# Fitting a minibinder to a thioester hydrolase

An arginine stands out among the strands of the acyl-CoA thioester hydrolase from Bacillales, offering both a charged tip and a long stem to lean against. Around it, this target presents a short polar loop and a hydrophobic stretch of sheet.

Target sequence: MPLTTTLQVRFNECDGLGHVNNAVYYTYMETARIELFQMLDPEMDLNDWKLIVASTSCEYKSQASFAQWLKVTTEAERIGNSSFTLLHRISDLKTDELIAVGRAVLVHYDYRRQRSLPLTKEMRNTLQSLQLPQ

Starting 67-residue minibinder: SREQIEAVQDVIRRFYAAGDMSPAGLARLRQQLLDNGVSEEDAAIIVRLVQFIEPDDALDYVEHRFN

A script chose the swaps, making each variant from the best design so far, called the template. Every structure and outcome here reflects a computer model's prediction of the interface, not a laboratory measurement.

## 1. Positions 52 and 53

Swapping phenylalanine 52 to leucine and isoleucine 53 to valine gave a better predicted binder. On the binder's third helix, Leu52 kept the ring's contacts with target Ile52 and Tyr109 and added Val107, which the neighboring loop position 53 still touched. The smaller pair may have fitted this hydrophobic patch more comfortably, although binder Arg48 lost its hydrogen bond to the target's Ala54 backbone. Both swaps entered the template.

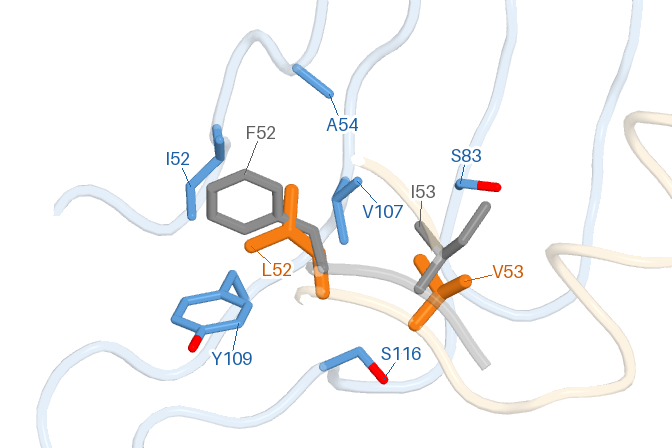
Phenylalanine 52 to leucine and isoleucine 53 to valine, old side chains gray and new orange, with target Ile52, Val107 and Tyr109 in blue. Each close-up shows one of several predicted models, with close polar atoms joined by dashes; some don't hold up in repeat predictions, and the text doesn't count them.

## 2. Positions 41 and 57

With glutamate 41 changed to isoleucine and aspartate 57 to serine, the variant was a much poorer predicted binder. It could not be placed reliably on the target. Binder Glu41 had only grazed target Ser57, but Asp57, on the fourth helix, had hydrogen-bonded to target Asn81, Ser82 and Ser83, making it the likelier loss.

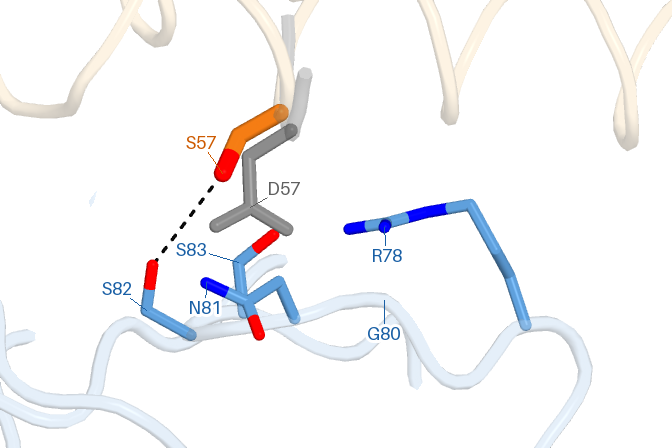
Aspartate 57 to serine beside target Asn81, Ser82 and Ser83.

## 3. Positions 52 and 64

Leucine 52 to valine and histidine 64 to isoleucine produced a far poorer predicted binder. Val52 retained target Ile52 but lost Val107 and Tyr109, suggesting it was too short to span the patch. On the fourth helix, Ile64 met target Arg78 as histidine had, though it may have shared the blame.

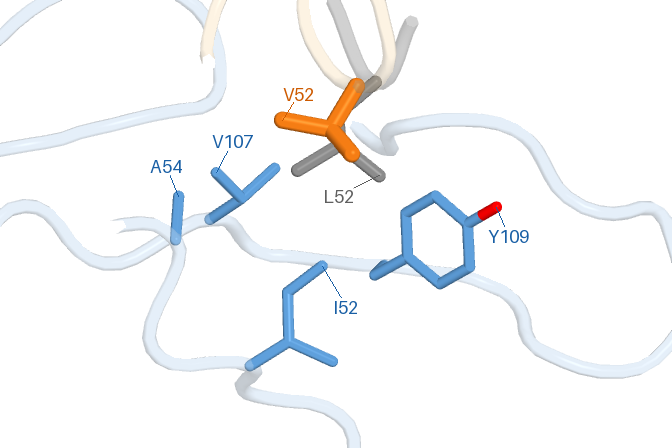
Leucine 52 to valine near target Ile52, Val107 and Tyr109.

## 4. Positions 45 and 61

Changing isoleucine 45 to serine and tyrosine 61 to aspartate made a better predicted binder. Both positions loosened their contacts, 45 with target Ser55 and 61 with target Arg78, while binder Arg48 regained its bond to the target backbone. Less bulk, or a negative charge near Arg78, may have helped. Both swaps were carried forward.

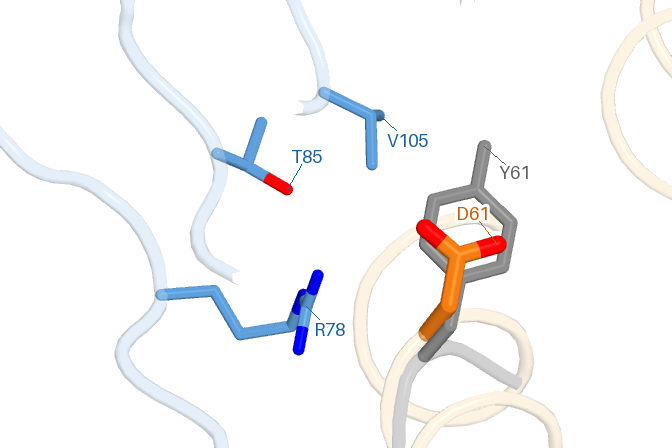
Tyrosine 61 to aspartate near target Arg78, Thr85 and Val105.

## 5. Positions 41 and 54

The variant combining glutamate 41 to lysine with glutamate 54 to methionine was a poorer predicted binder. Position 41 shifted its faint contact from target Ser57 to Cys58, and loop position 54 still skimmed target Ser116. Binder Arg48 lost its backbone bond, but these marginal contacts did not explain why.

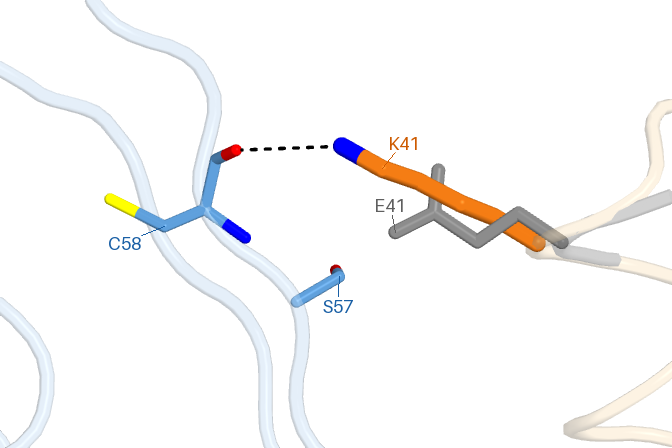
Glutamate 41 to lysine beside target Ser57 and Cys58.

## 6. Positions 57 and 61

Aspartate 57 to asparagine, paired with aspartate 61 to glutamine, yielded a much poorer predicted binder. Its placement was uncertain. In the template, Asp61 made only glancing contacts, whereas Asp57 bonded to the backbone of target Asn81, Ser82 and Ser83. A row of backbone NH groups generally suits a carboxylate, so neutral asparagine may have been an inadequate mimic.

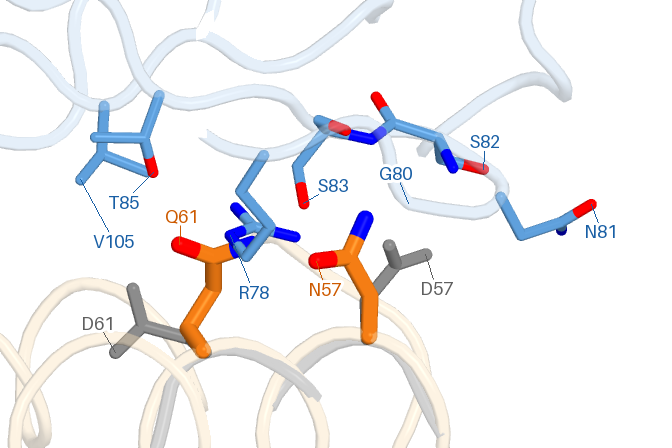
Aspartate 57 to asparagine and aspartate 61 to glutamine, overlaid on the template's pose near target Arg78, Asn81 and Ser83.

## 7. Positions 48 and 52

Next came arginine 48 to asparagine and leucine 52 to phenylalanine, giving a poorer predicted binder. Asn48 preserved the bond to target Ala54, but neither new side chain nestled against that alanine. Binder Asp57 also lost a hydrogen bond to target Ser83, hinting at a shifted fit.

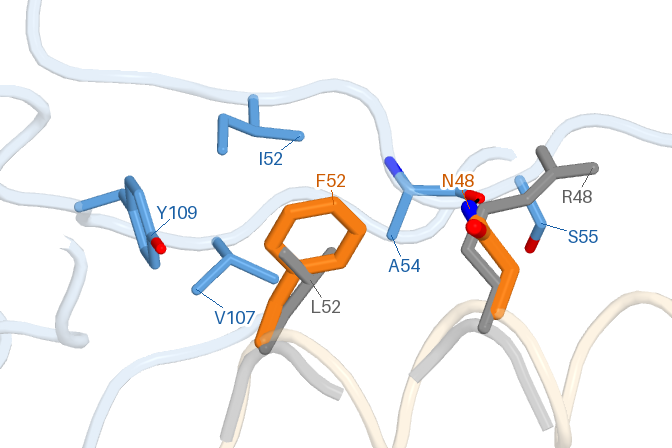
Arginine 48 to asparagine and leucine 52 to phenylalanine near target Ile52, Ala54 and Tyr109.

## 8. Positions 48 and 60

After swapping arginine 48 to valine and aspartate 60 to tyrosine, the design was a far poorer predicted binder. No dependable arrangement emerged. The swaps removed both the side chain that bonded to target Ala54 and a salt bridge to target Arg78, and either change could have mattered.

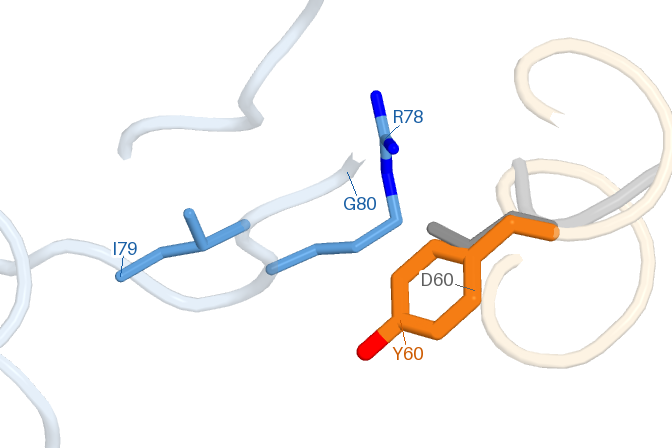
Aspartate 60 to tyrosine, overlaid on the template's pose beside target Arg78, Ile79 and Gly80.

## 9. Positions 54 and 64

Glutamate 54 to isoleucine plus histidine 64 to tyrosine made a much poorer predicted binder. Ile54 settled against target Asn81, while Tyr64 stayed against target Glu77 and Arg78 but lacked histidine's hydrogen bond to Glu77. Losing that bond, or putting a greasy group beside the polar loop, may have hurt.

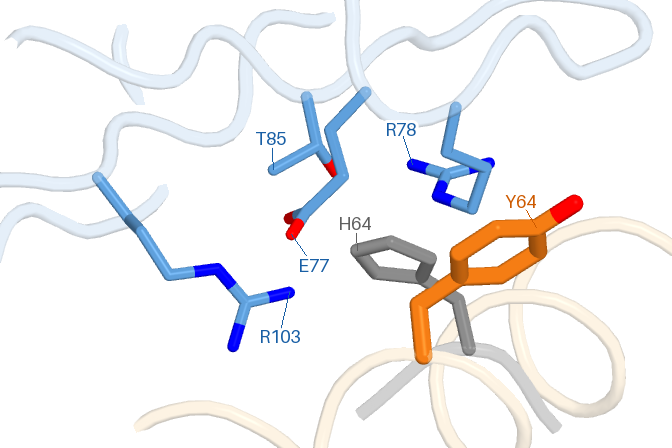
Histidine 64 to tyrosine near target Glu77, Arg78 and Thr85.

## 10. Positions 52 and 61

Returning leucine 52 to phenylalanine and aspartate 61 to tyrosine left a far poorer predicted binder. Phe52 gave up target Ala54, and Tyr61 pressed against target Arg78 and Val105. Together with variants 1 and 4, this suggested that these rings fitted less well than their smaller replacements.

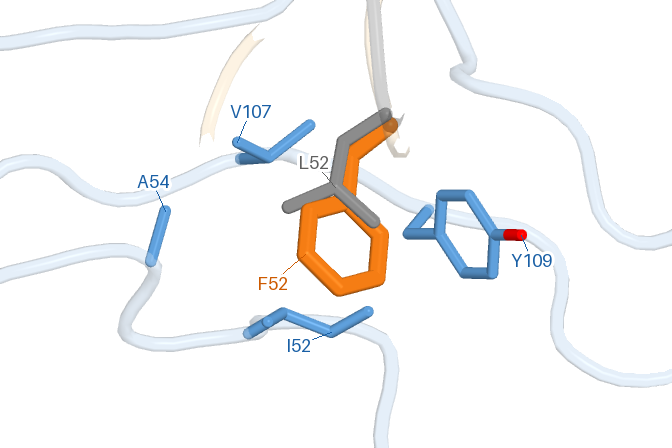
Leucine 52 to phenylalanine among target Ile52, Ala54, Val107 and Tyr109.

## 11. Positions 54 and 57

Taking glutamate 54 to glutamine and aspartate 57 to threonine resulted in a much poorer predicted binder. Its position on the target was unresolved. Binder Glu54 had been peripheral, so the likelier cause was that threonine's hydroxyl could not replace the carboxylate at the target loop.

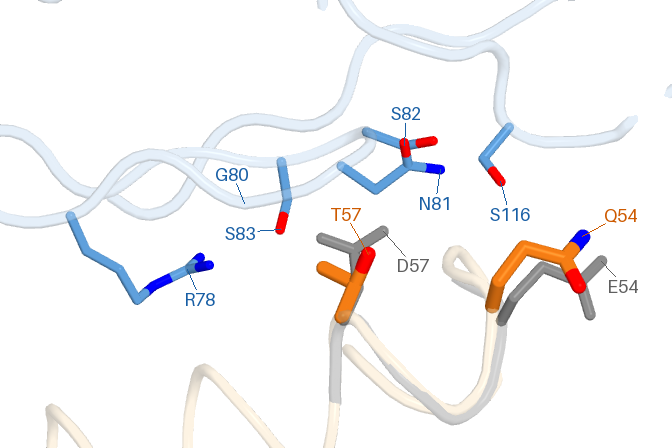
Glutamate 54 to glutamine and aspartate 57 to threonine, overlaid on the template's pose near target Asn81, Ser83 and Ser116.

## 12. Positions 48 and 61

With arginine 48 and aspartate 61 both swapped to isoleucine, the variant was a poorer predicted binder. Ile48 lost the hydrogen bond and merely brushed target Ala54. Ile61 leaned on target Arg78 and Val105, as tyrosine had, while binder Leu52 slipped off target Val107. The added packing apparently did not compensate.

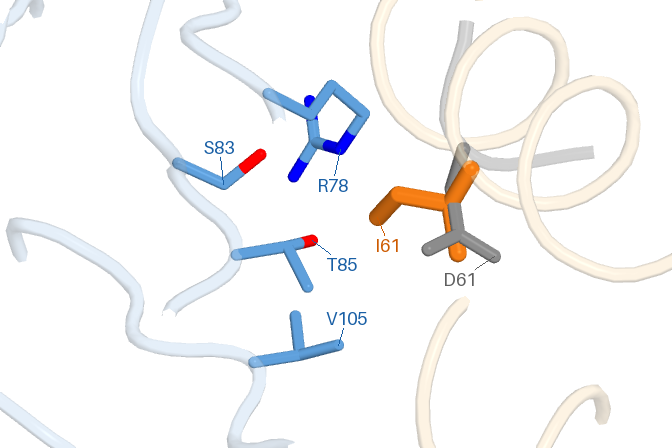
Aspartate 61 to isoleucine near target Arg78, Thr85 and Val105.

## 13. Positions 6 and 64

Glutamate 6 to aspartate and histidine 64 to phenylalanine added up to a poorer predicted binder. Position 6, on the first helix, had no lasting target contact either way. Phe64 lay against target Glu77 and Arg78 without bonding to Glu77, again suggesting that histidine's polarity mattered.

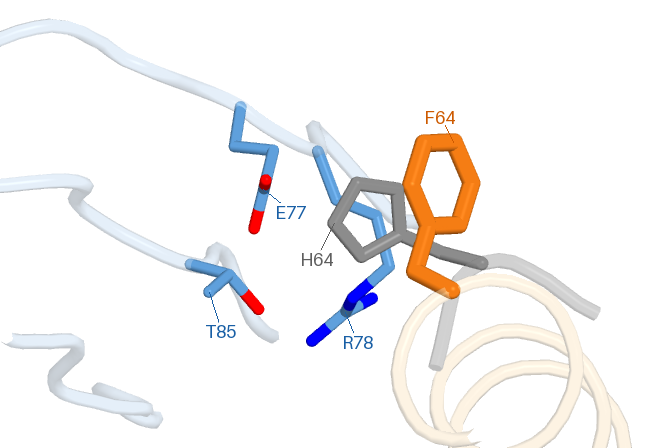
Histidine 64 to phenylalanine beside target Glu77, Arg78 and Thr85.

## 14. Positions 57 and 65

Swapping aspartate 57 to alanine and arginine 65 to aspartate gave a far poorer predicted binder. The modelled complex was unreliable. Binder Arg65 had only skimmed target Val105, so suspicion fell mainly on alanine, whose methyl group cannot hydrogen-bond to the target loop.

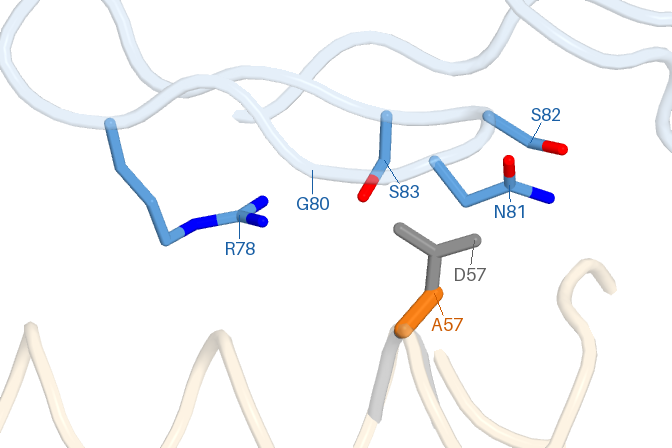
Aspartate 57 to alanine, overlaid on the template's pose beside target Asn81, Ser82 and Ser83.

## 15. Positions 57 and 64

The pairing of aspartate 57 to lysine with histidine 64 to tyrosine was a much poorer predicted binder. It found no convincing seat. Lysine put a long, positive side chain where a short, negative one had fitted, and removing the histidine that bonded to target Glu77 may have compounded the damage.

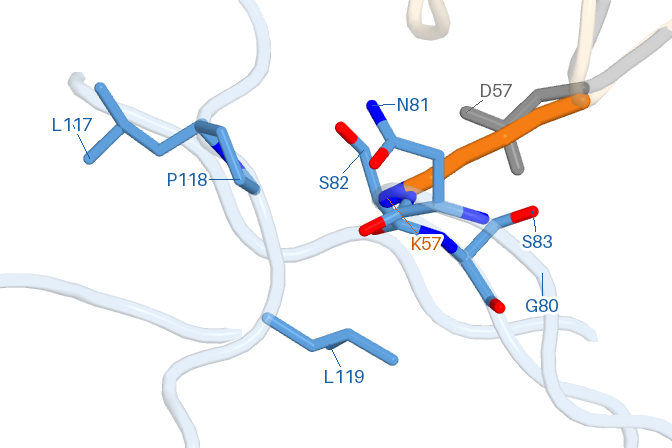
Aspartate 57 to lysine, overlaid on the template's pose near target Asn81, Ser82 and Ser83.

## 16. Positions 54 and 57

Glutamate 54 to lysine, alongside aspartate 57 to phenylalanine, led to a far poorer predicted binder. New contacts could not be trusted, but a bulky ring with no hydrogen-bonding groups was probably ill suited to the target loop.

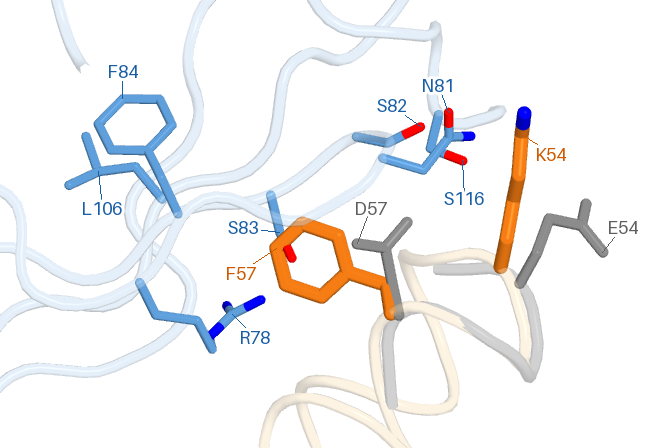
Glutamate 54 to lysine and aspartate 57 to phenylalanine, overlaid on the template's pose near target Asn81, Ser83 and Ser116.

## 17. Positions 41 and 49

Changing glutamate 41 to alanine and leucine 49 to glutamine produced a much poorer predicted binder. Position 41 lost only a faint contact. Leu49, on the third helix, had rested on target Val105, whereas Gln49 just grazed it and target Ala54 and Ser55. A polar amide was probably a weak substitute on this hydrophobic surface.

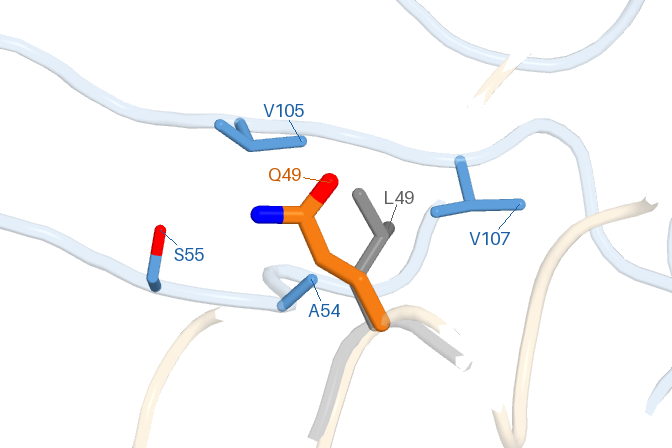
Leucine 49 to glutamine near target Ala54, Ser55 and Val105.

## 18. Positions 12 and 60

Isoleucine 12 to valine and aspartate 60 to serine yielded a better predicted binder. Position 12 made no steady target contact, and Ser60 replaced the salt bridge to target Arg78 with a hydrogen bond. Binder His64 gained contact with target Thr85, while binder Arg48 lost its backbone bond. Serine may have let the fourth helix settle differently, though neither swap was tested alone. Both were kept.

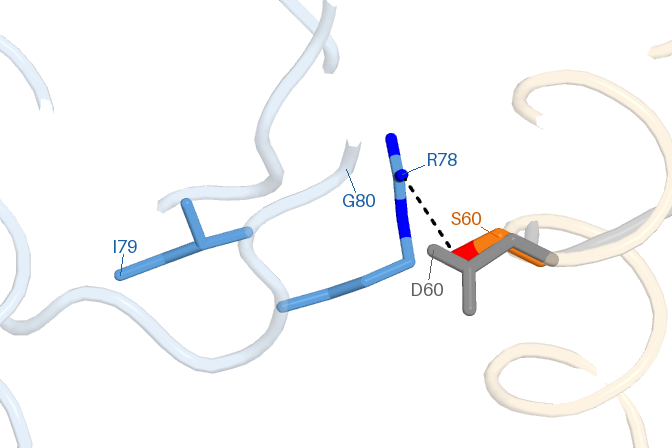
Aspartate 60 to serine beside target Arg78, Ile79 and Gly80.

## The resulting design

Variant 18 was the best overall, a far better predicted binder than the start, with a confidently modelled interface. It carried Val12, Ser45, Leu52, Val53, Ser60 and Asp61.

Final sequence: SREQIEAVQDVVRRFYAAGDMSPAGLARLRQQLLDNGVSEEDAASIVRLVQLVEPDDALSDVEHRFN

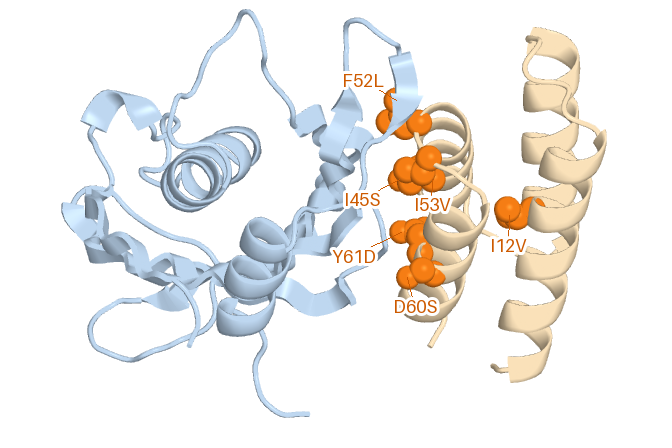
The final complex, target pale blue and binder pale orange, with side chains changed from the start as orange spheres.

## What this target wants

The predictions most consistently favored aspartate at binder position 57, bonded to target Asn81, Ser82 and Ser83. Every replacement, even asparagine, came with an unreliable complex, though each had a companion swap.

On the hydrophobic sheet, they favored medium aliphatic side chains: binder Leu49 on target Val105, Val53 on target Val107, and Leu52 spanning target Ile52, Ala54, Val107 and Tyr109. Binder Arg48 was preferred beside target Ala54, although its hydrogen bond was dispensable.

Around target Arg78, they favored polar binder residues: serine at 60, aspartate at 61 and histidine at 64, which also bonded to target Glu77. A salt bridge from position 60 was not required.

Since all swaps came in pairs, the warnings are inferences: avoid losing the carboxylate at 57, making 49 polar, shortening 48, using valine or phenylalanine at 52, adding hydrophobic bulk at 60 or 61, and giving up the hydrogen bond at 64.